Side-chain swaps in an antibody Fv designed against an archaeal DUF2203 protein

The target is an archaeal DUF2203 domain-containing protein, or possibly one domain of it: MKKRYFTLEEAENLLPEISIKLNKLIRISKAIQLFNKVEIDYEDEFEFITQEINSRKSSHKLYYEFYALLEEVLNYGAIVKDLNFGLVDFYSKHNNKEIFLCWQLGENKIKYWHESDSGYDERKPIELLNKA

The starting binder is an antibody Fv: VH: EVQLQESGPSLVKPSQTLSLTCSVTGDSKDDDDWSWIRKFPGNKLEYMGYILFEDVTFYHPSLKSRISITRDTSKNQYYLQLNSVTTEDTATYYCASEESLVWGAGTTVTVSS VL: DIVLTQSPATLSVTPGDSVSLSCRASQSIMSLLHWYQQKSHESPRLLIKYASMRASGIPSRFSGSGSGTDFTLSINSVETEDFGMYFCQQVNGLFFTFGGGTKLEIK

A model of the two together, with the target as the first chain:
């Protein structure tokens, strides 16, 4: 995978596609959690073994597809910082320094950014990038 | 773009199994997740369930004992089976893509003696 | 289960009016909400995805806003083709649900 730097407009143009993929990632993640939480009580050993095998097969399918989809999102240049909050960063540059454009699922524009050594809590309004 | 068309019987007797087919045409290469939704008389919509890649399925809890969603990827078709129907299952049935958010035209099914 | 409450149930307007339709969730769904339009004898048509993103081909007079539990679909200057049913759908988690709908009708 190759690191890319995005302008604000380039990153914003990707948001519709990233939103679809990110929602699917969240959905798969919750499905995995559901399969991992259920412990089933069975009346005979054959039925127990059969259901356990099926449950493990389903869980492995979900894990494979989760990471395949996460790779697709990364190939768009989007870094998933917190899946449960739908938080995504894009690499960008400002005054020849590396920054992150910070976006959250559901926002139709990127409103915040932060420096490469900080995070969500230290994000700044996008308007500050317009100042020389 | 993806196009969906439902087909199946318009009339089913109580206690029988309702079987519907969703046929997918057009550019569906990026669409893997398919759902069934129904609209009751009175305009109430119910999400029945969906099938993910590799035949992983999720069903509305109230239908879980009666519903089955399956696929045949070689025919580009998806199937709904609803067992032991009653008159309360009378509705218009739709299939939809969860990626493209495109719905089929719908097929009306009446459950009546 | 996440319950979506749409209000009002019916909204009577004259073409040219601007209107707002409400959808309220029983718990936070972030922005994982879609808006659909359904005219008589047609399939539902996607208007807004993820609370505020207009779907391809949807006129700019349609807009969505909100997050968490309170969501609004706005139609600026209603046209005669806009009359019909409007549904919200939440897609937070594994089990999706719809609102009861709002009927937009000519006064």
């Amino acid at each position: 995978m190759k690191k890319r730097y995005f302008t604000l407009e380039e990153a914003e143009n990707l948001l519709p596609e990233i939103s679809i993929k990110l929602n699917k990632l969240i959905r798969i993640s919750k499905a995995i959690q559901l399969f991992n939480k259920v412990e089933i009580d069975y009346e005979d050993e054959f039925e127990f073994i059969t259901q356990e095998i099926n449950s493990r097969k389903s869980s492995h399918k979900l894990y494979y597809e989760f990471y395949a989809l996460l790779e697709e999102v990364l190939n768009y240049g989007a870094i998933v910082k917190d899946l449960n909050f739908g938080l995504v960063d894009f690499y960008s540059k400002h005054n020849n320094k590396e920054i992150f454009l910070c976006w959250q699922l559901g926002e139709n524009k990127i409103k915040y950014w932060h420096e490469s050594d900080s995070g969500y809590d230290e994000r700044k309004p996008i308007e500050l990038l317009n100042k020389a | 773009e993806v196009q969906l068309q439902e087909s199946g019987p318009s009339l089913v007797k109580p206690s029988q199994t309702l079987s519907l087919t969703c046929s997918v045409t057009g550019d569906s290469k990026d669409d893997d997740d398919w759902s069934w939704i129904r609209k009751f008389p009175g305009n109430k919509l119910e999400y029945m369930g969906y099938i993910l890649f590799e035949d992983v399925t999720f069903y509305h809890p109230s239908l879980k004992s009666r519903i089955s969603i399956t696929r045949d990827t070689s025919k580009n078709q998806y199937y709904l089976q609803l067992n032991s129907v009653t008159t309360e299952d009378t509705a218009t049935y739709y299939c939809a893509s969860e990626e493209s958010l495109v719905w089929g035209a719908g097929t009306t099914v009446t459950v009546s003696s | 289960d996440i319950v979506l409450t749409q209000s009002p149930a019916t909204l009577s307007v004259t073409p040219g009016d601007s209107v707002s339709l409400s959808c309220r969730a029983s718990q936070s769904i972030m922005s994982l909400l879609h808006w659909y339009q359904q005219k008589s004898h047609e399939s539902p048509r996607l208007l807004i995805k993820y609370a505020s993103m207009r779907a391809s081909g949807i006129p700019s007079r349609f807009s969505g806003s909100g997050s968490g539990t309170d969501f609004t679909l706005s139609i600026n200057s209603v046209e005669t083709e806009d009359f019909g049913m409007y549904f919200c759908q939440q897609v937070n988690g594994l089990f999706f649900t719809f609102g009861g709908g709002t009927k937009l009708e000519i006064k």

Numbering runs sequentially along each chain, without an antibody scheme. All structures and binding effects described here are computed, and none has been measured.

The site is mostly helical. Target K24, R27 and K30 form a basic stretch among the nonpolar I20, I28, A31 and L34. The heavy chain also reaches target K61, L62 and E65, while the light chain reaches the target loop from L105 to N108. Each trial is made on the running best and compared with it.

Trial 1 introduces light-chain L94F, and what you get is a large decline in predicted binding. The leucine rests against target K30, A31 and L34. The variant cannot be placed on the target reliably, so its contacts are unknown, though the ring may be too bulky here. The starting design stays.

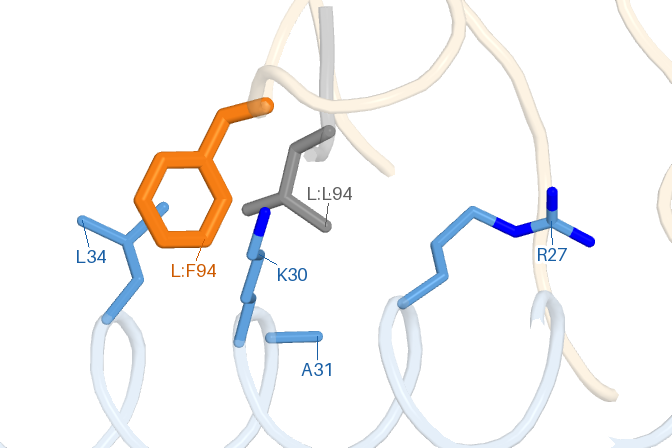
Light-chain L94F, with the old side chain gray, the new one orange, and target R27, K30, A31 and L34 blue. The close-ups each come from a single predicted structure, whose polar contacts are dashed; some don't hold up in repeat predictions, and the text doesn't count them.

In trial 2, the heavy-chain F53A variant shows essentially unchanged predicted binding. The phenylalanine lies against target I28, K61, L62 and E65, whereas alanine makes no lasting contact. Heavy-chain E99 loses its salt bridge to target K24, and heavy-chain D31 gains a backbone hydrogen bond to that lysine but sits near the like-charged target E72. The ring seems dispensable despite its many neighbors. The swap is not kept.

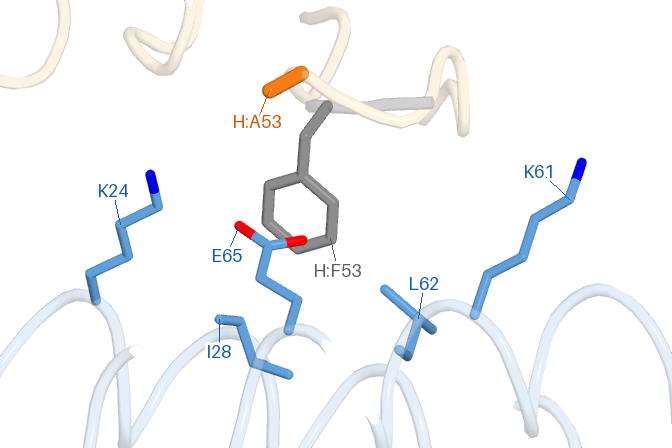
Heavy-chain F53A with target K24, I28, K61, L62 and E65.

In trial 3, the modeled complex suggests that heavy-chain D31R tightens binding. The aspartate has no stable partner, while arginine forms a salt bridge with target E65 and a backbone hydrogen bond to target K24. Replacing a negative charge with a positive one beside target glutamates probably helps, even though heavy-chain E99 loses its salt bridge. This becomes the running best.

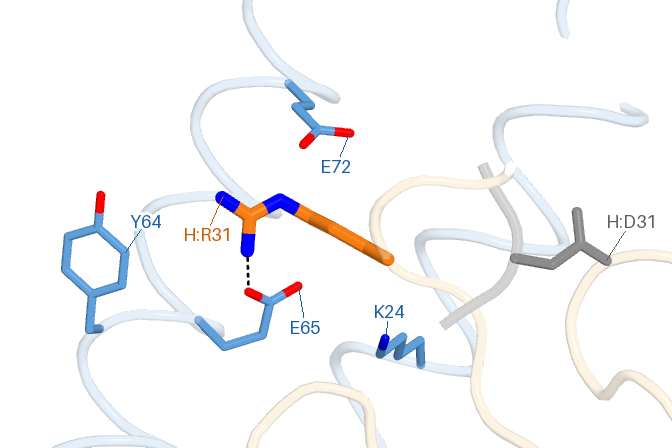
Heavy-chain D31R, with the old binder laid onto the new pose, beside target K24, Y64, E65 and E72.

Introduce heavy-chain E99Y in trial 4 and predicted binding improves. By now the glutamate only leans on target I20. Tyrosine covers both I20 and K24 of the target and hydrogen bonds to target K21. A lysine's long hydrocarbon stem is useful packing surface, so the broader coverage may explain the gain. The swap is carried forward.

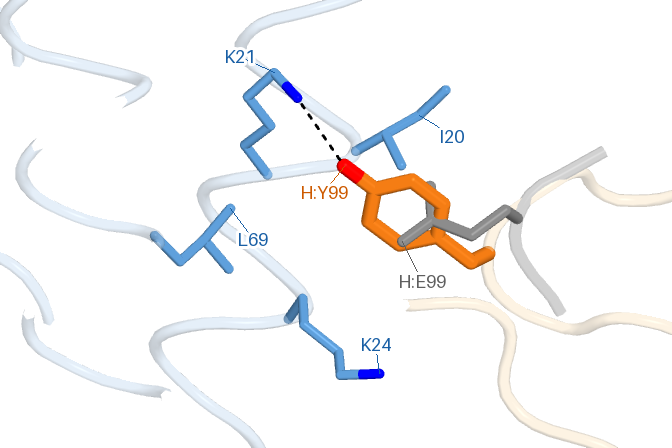
Heavy-chain E99Y with target I20, K21, K24 and L69.

In trial 5, the variant with heavy-chain F53A and light-chain V91T shows improved predicted binding. The valine only grazes target N23, but the similarly sized, polar threonine makes side-chain and backbone hydrogen bonds with it. The alanine gives up the ring's packing, while heavy-chain E54 and V56 settle against target K61 and heavy-chain E98 gains a salt bridge to target R27. The alanine's earlier neutrality points toward the threonine, but the background has changed, so credit is uncertain. Both swaps are kept.

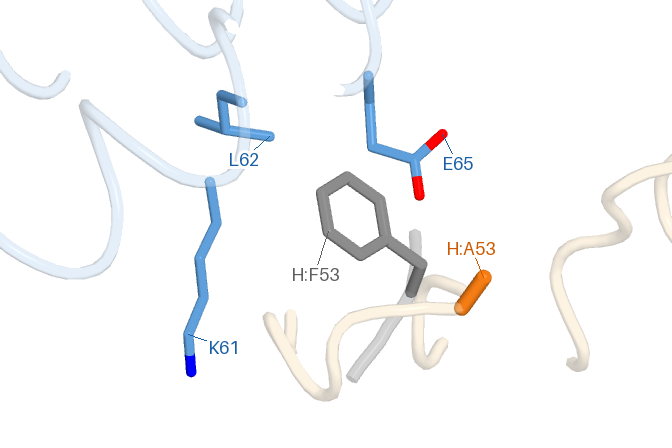
Heavy-chain F53A with target K61, L62 and E65.

In trial 6, the model suggests that heavy-chain E54L/Y99D with light-chain N92Y/F96A tightens binding. Heavy-chain L54 still meets target K61 but no longer puts an acid near target E65. Heavy-chain D99 trades the tyrosine's hydrogen bonds for a salt bridge to target K24. Light-chain Y92 keeps a hydrogen bond to target K30 and adds packing there and on target I26, while light-chain A96 nearly lets go of target R27. Heavy-chain L52 also comes against target I28. No single swap can take the credit, and all four enter the running best.

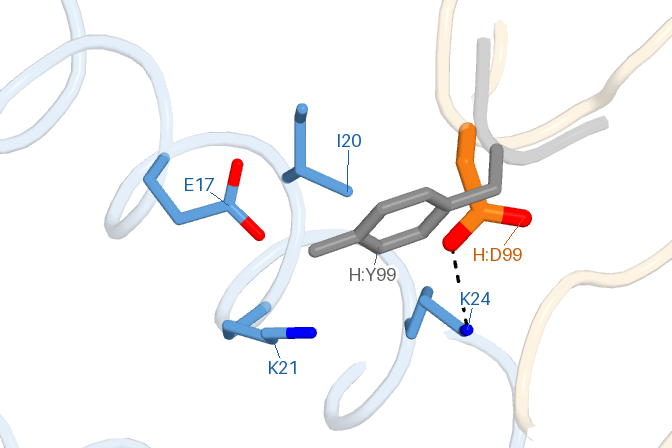
Heavy-chain Y99D with target E17, I20, K21 and K24.

Trial 7 introduces light-chain S31N, and predicted binding declines. Serine skims target L105 and G106, and asparagine presses against both. Elsewhere, the binder loses packing contacts with target I20, I26 and I28, so the larger side chain may nudge it off better contacts. The swap is dropped.

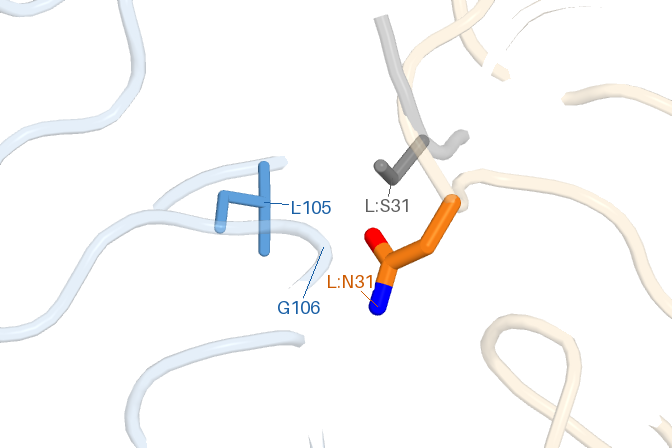
Light-chain S31N with target L105 and G106.

In trial 8, the variant with heavy-chain L54F and light-chain L32P/Y50F/G93K shows greatly reduced predicted binding. The new phenylalanines add contacts with target Y64 and L105, but the proline loses the leucine's packing on target N23 and L105. Target R27 loses its backbone hydrogen bond with light-chain G93, its hydrogen bond with heavy-chain Y47 and its salt bridge with heavy-chain E98, although heavy-chain D33 picks it up. Adding proline or removing glycine can reshape a loop, but neither is isolated here. Nothing is kept.

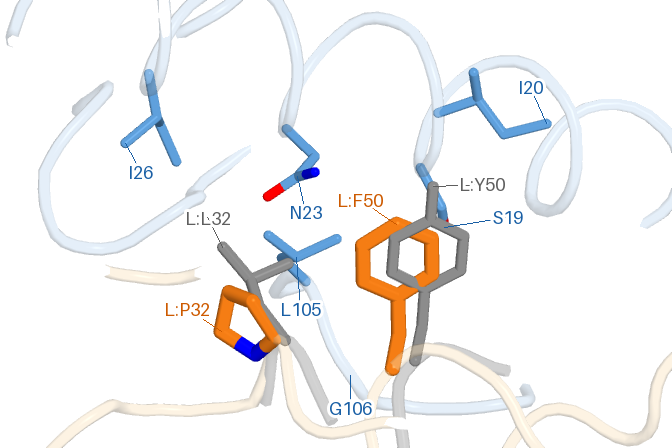
Light-chain L32P/Y50F with target S19, I20, N23, I26, L105 and G106.

In trial 9, the modeled complex suggests that heavy-chain Y50P/F58Y/D99L with light-chain L32I leaves binding about the same. The proline abandons target R27, heavy-chain Y58 shifts from target A31 and L62 toward L34, and the isoleucine preserves the leucine's contacts. Heavy-chain L99 covers target I20 and K24 without a salt bridge, hinting that charge is optional there, although gains and losses could be cancelling. The running best stands.

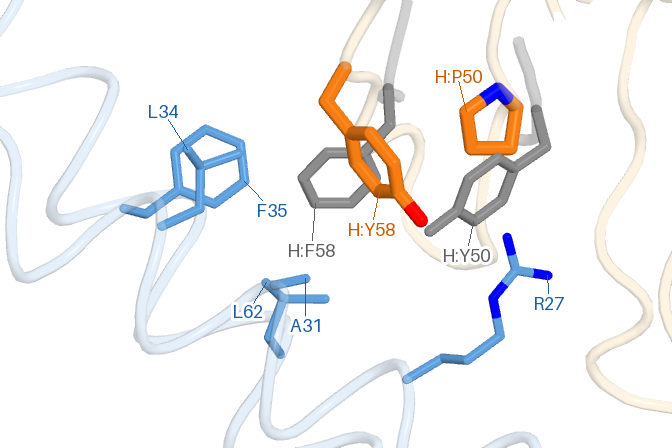
Heavy-chain Y50P/F58Y with target R27, A31, L34, F35 and L62.

Introduce heavy-chain D99E/S100D with light-chain M30G/L32I in trial 10 and you get no real shift in predicted binding. Heavy-chain E99 and light-chain I32 reproduce the old contacts, and heavy-chain D100 only brushes target I20. Glycine removes the methionine's packing on target I26, N84 and F85, and heavy-chain R31 exchanges target E65 for E17. The contacts do not explain why the lost packing costs so little. These swaps are left behind.

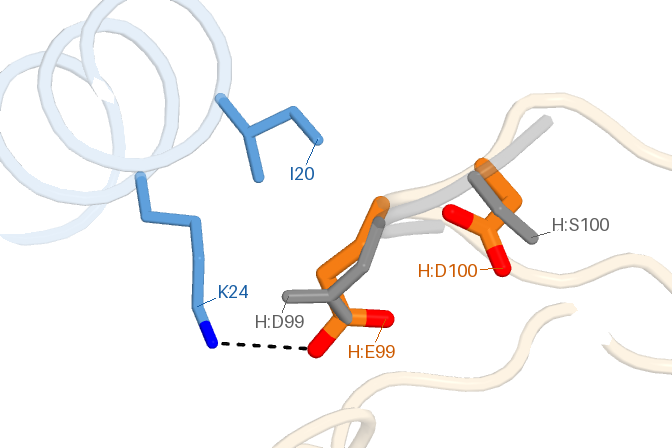
Heavy-chain D99E/S100D with target I20 and K24.

In trial 11, the light-chain Y50R/S52T variant shows reduced predicted binding. The tyrosine spans target S19, I20 and N23, whereas arginine reaches only S19. Threonine loses the serine's hydrogen bond to the backbone of target G106, and light-chain M53 lifts off target L15 and N108. Either swap could be loosening this edge, and neither is kept.

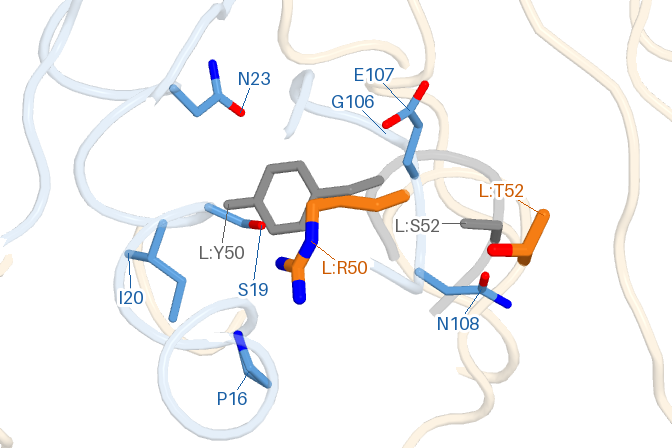
Light-chain Y50R/S52T with target S19, I20, N23, G106 and N108.

In trial 12, the model suggests that heavy-chain L52S hardly changes binding. Packing on target I28 gives way to a hydrogen bond with target E65, which in turn loses its salt bridge to heavy-chain R31. This looks like an even trade, and the leucine stays.

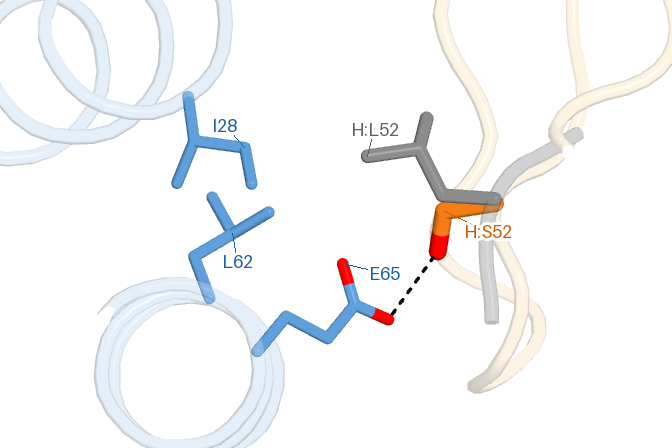
Heavy-chain L52S with target I28, L62 and E65.

Trial 13 introduces heavy-chain R31K, and predicted binding stays about level. The arginine now forms salt bridges with target E65 and E72, while lysine makes only glancing contact with target K24 and E72. The earlier gain at this position may therefore owe more to replacing the negative charge than to any particular salt bridge. Arginine is retained.

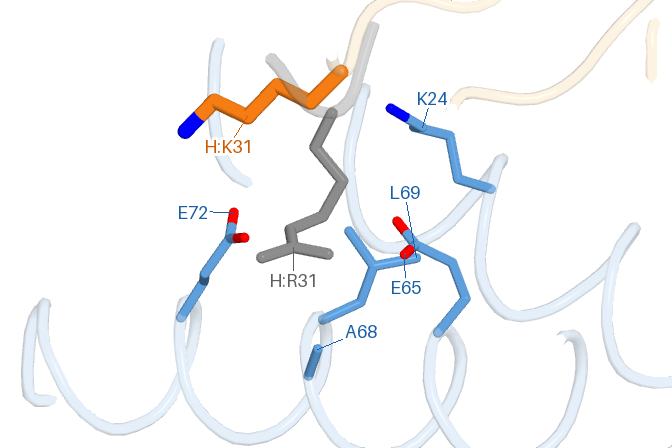
Heavy-chain R31K with target K24, E65, A68, L69 and E72.

In trial 14, the variant with heavy-chain V56W and light-chain Y92E shows sharply reduced predicted binding. Tryptophan leaves the valine's contact with target K61 and reaches target F35 and S58, while heavy-chain R31, L52 and L54 each lose packing. The glutamate gains a salt bridge to target K30 but uncovers target I26. Excess bulk, the lost tyrosine ring or both may be responsible. Both swaps are dropped.

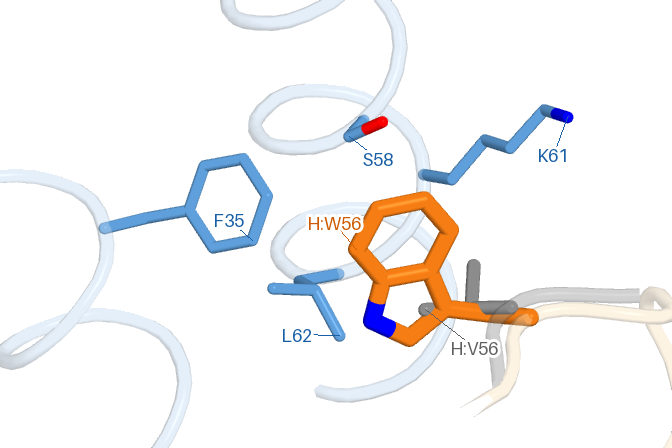
Heavy-chain V56W with target F35, S58, K61 and L62.

The overall best is the trial 6 design, carrying heavy-chain D31R/F53A/E54L/E99D and light-chain V91T/N92Y/F96A. It is predicted to bind far better than the start, with a confidently modeled interface: VH: EVQLQESGPSLVKPSQTLSLTCSVTGDSKDRDDWSWIRKFPGNKLEYMGYILALDVTFYHPSLKSRISITRDTSKNQYYLQLNSVTTEDTATYYCASEDSLVWGAGTTVTVSS VL: DIVLTQSPATLSVTPGDSVSLSCRASQSIMSLLHWYQQKSHESPRLLIKYASMRASGIPSRFSGSGSGTDFTLSINSVETEDFGMYFCQQTYGLFATFGGGTKLEIK

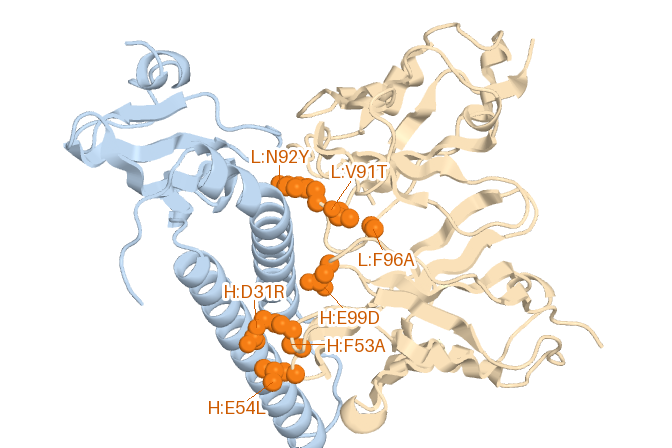
The whole final complex, with the target pale blue, the binder pale orange and side chains that differ from the start as orange spheres.

The predictions favor a binder that surrounds the target's basic stretch. Heavy-chain D33 and E98 pair with target K24 and R27 respectively, and heavy-chain position 99 covers target I20 and K24, apparently with or without a charge. Near target E65 and E72, they favor a basic residue at heavy-chain 31 and, less certainly, a neutral one at heavy-chain 54. On the light chain, the favored set is serine at 31 and 52, an aliphatic residue at 32, tyrosine at 50 and 92, threonine at 91, glycine at 93 and leucine at 94, though most were tested only in combination.

The predictions disfavor extra bulk at light-chain 31 and 94. The combined swaps also suggest caution with tryptophan at heavy-chain 56, proline at light-chain 32, and charged residues at light-chain 50, 92 and 93. A new contact is worth having only if the rest of the modeled interface does not pay too much for it.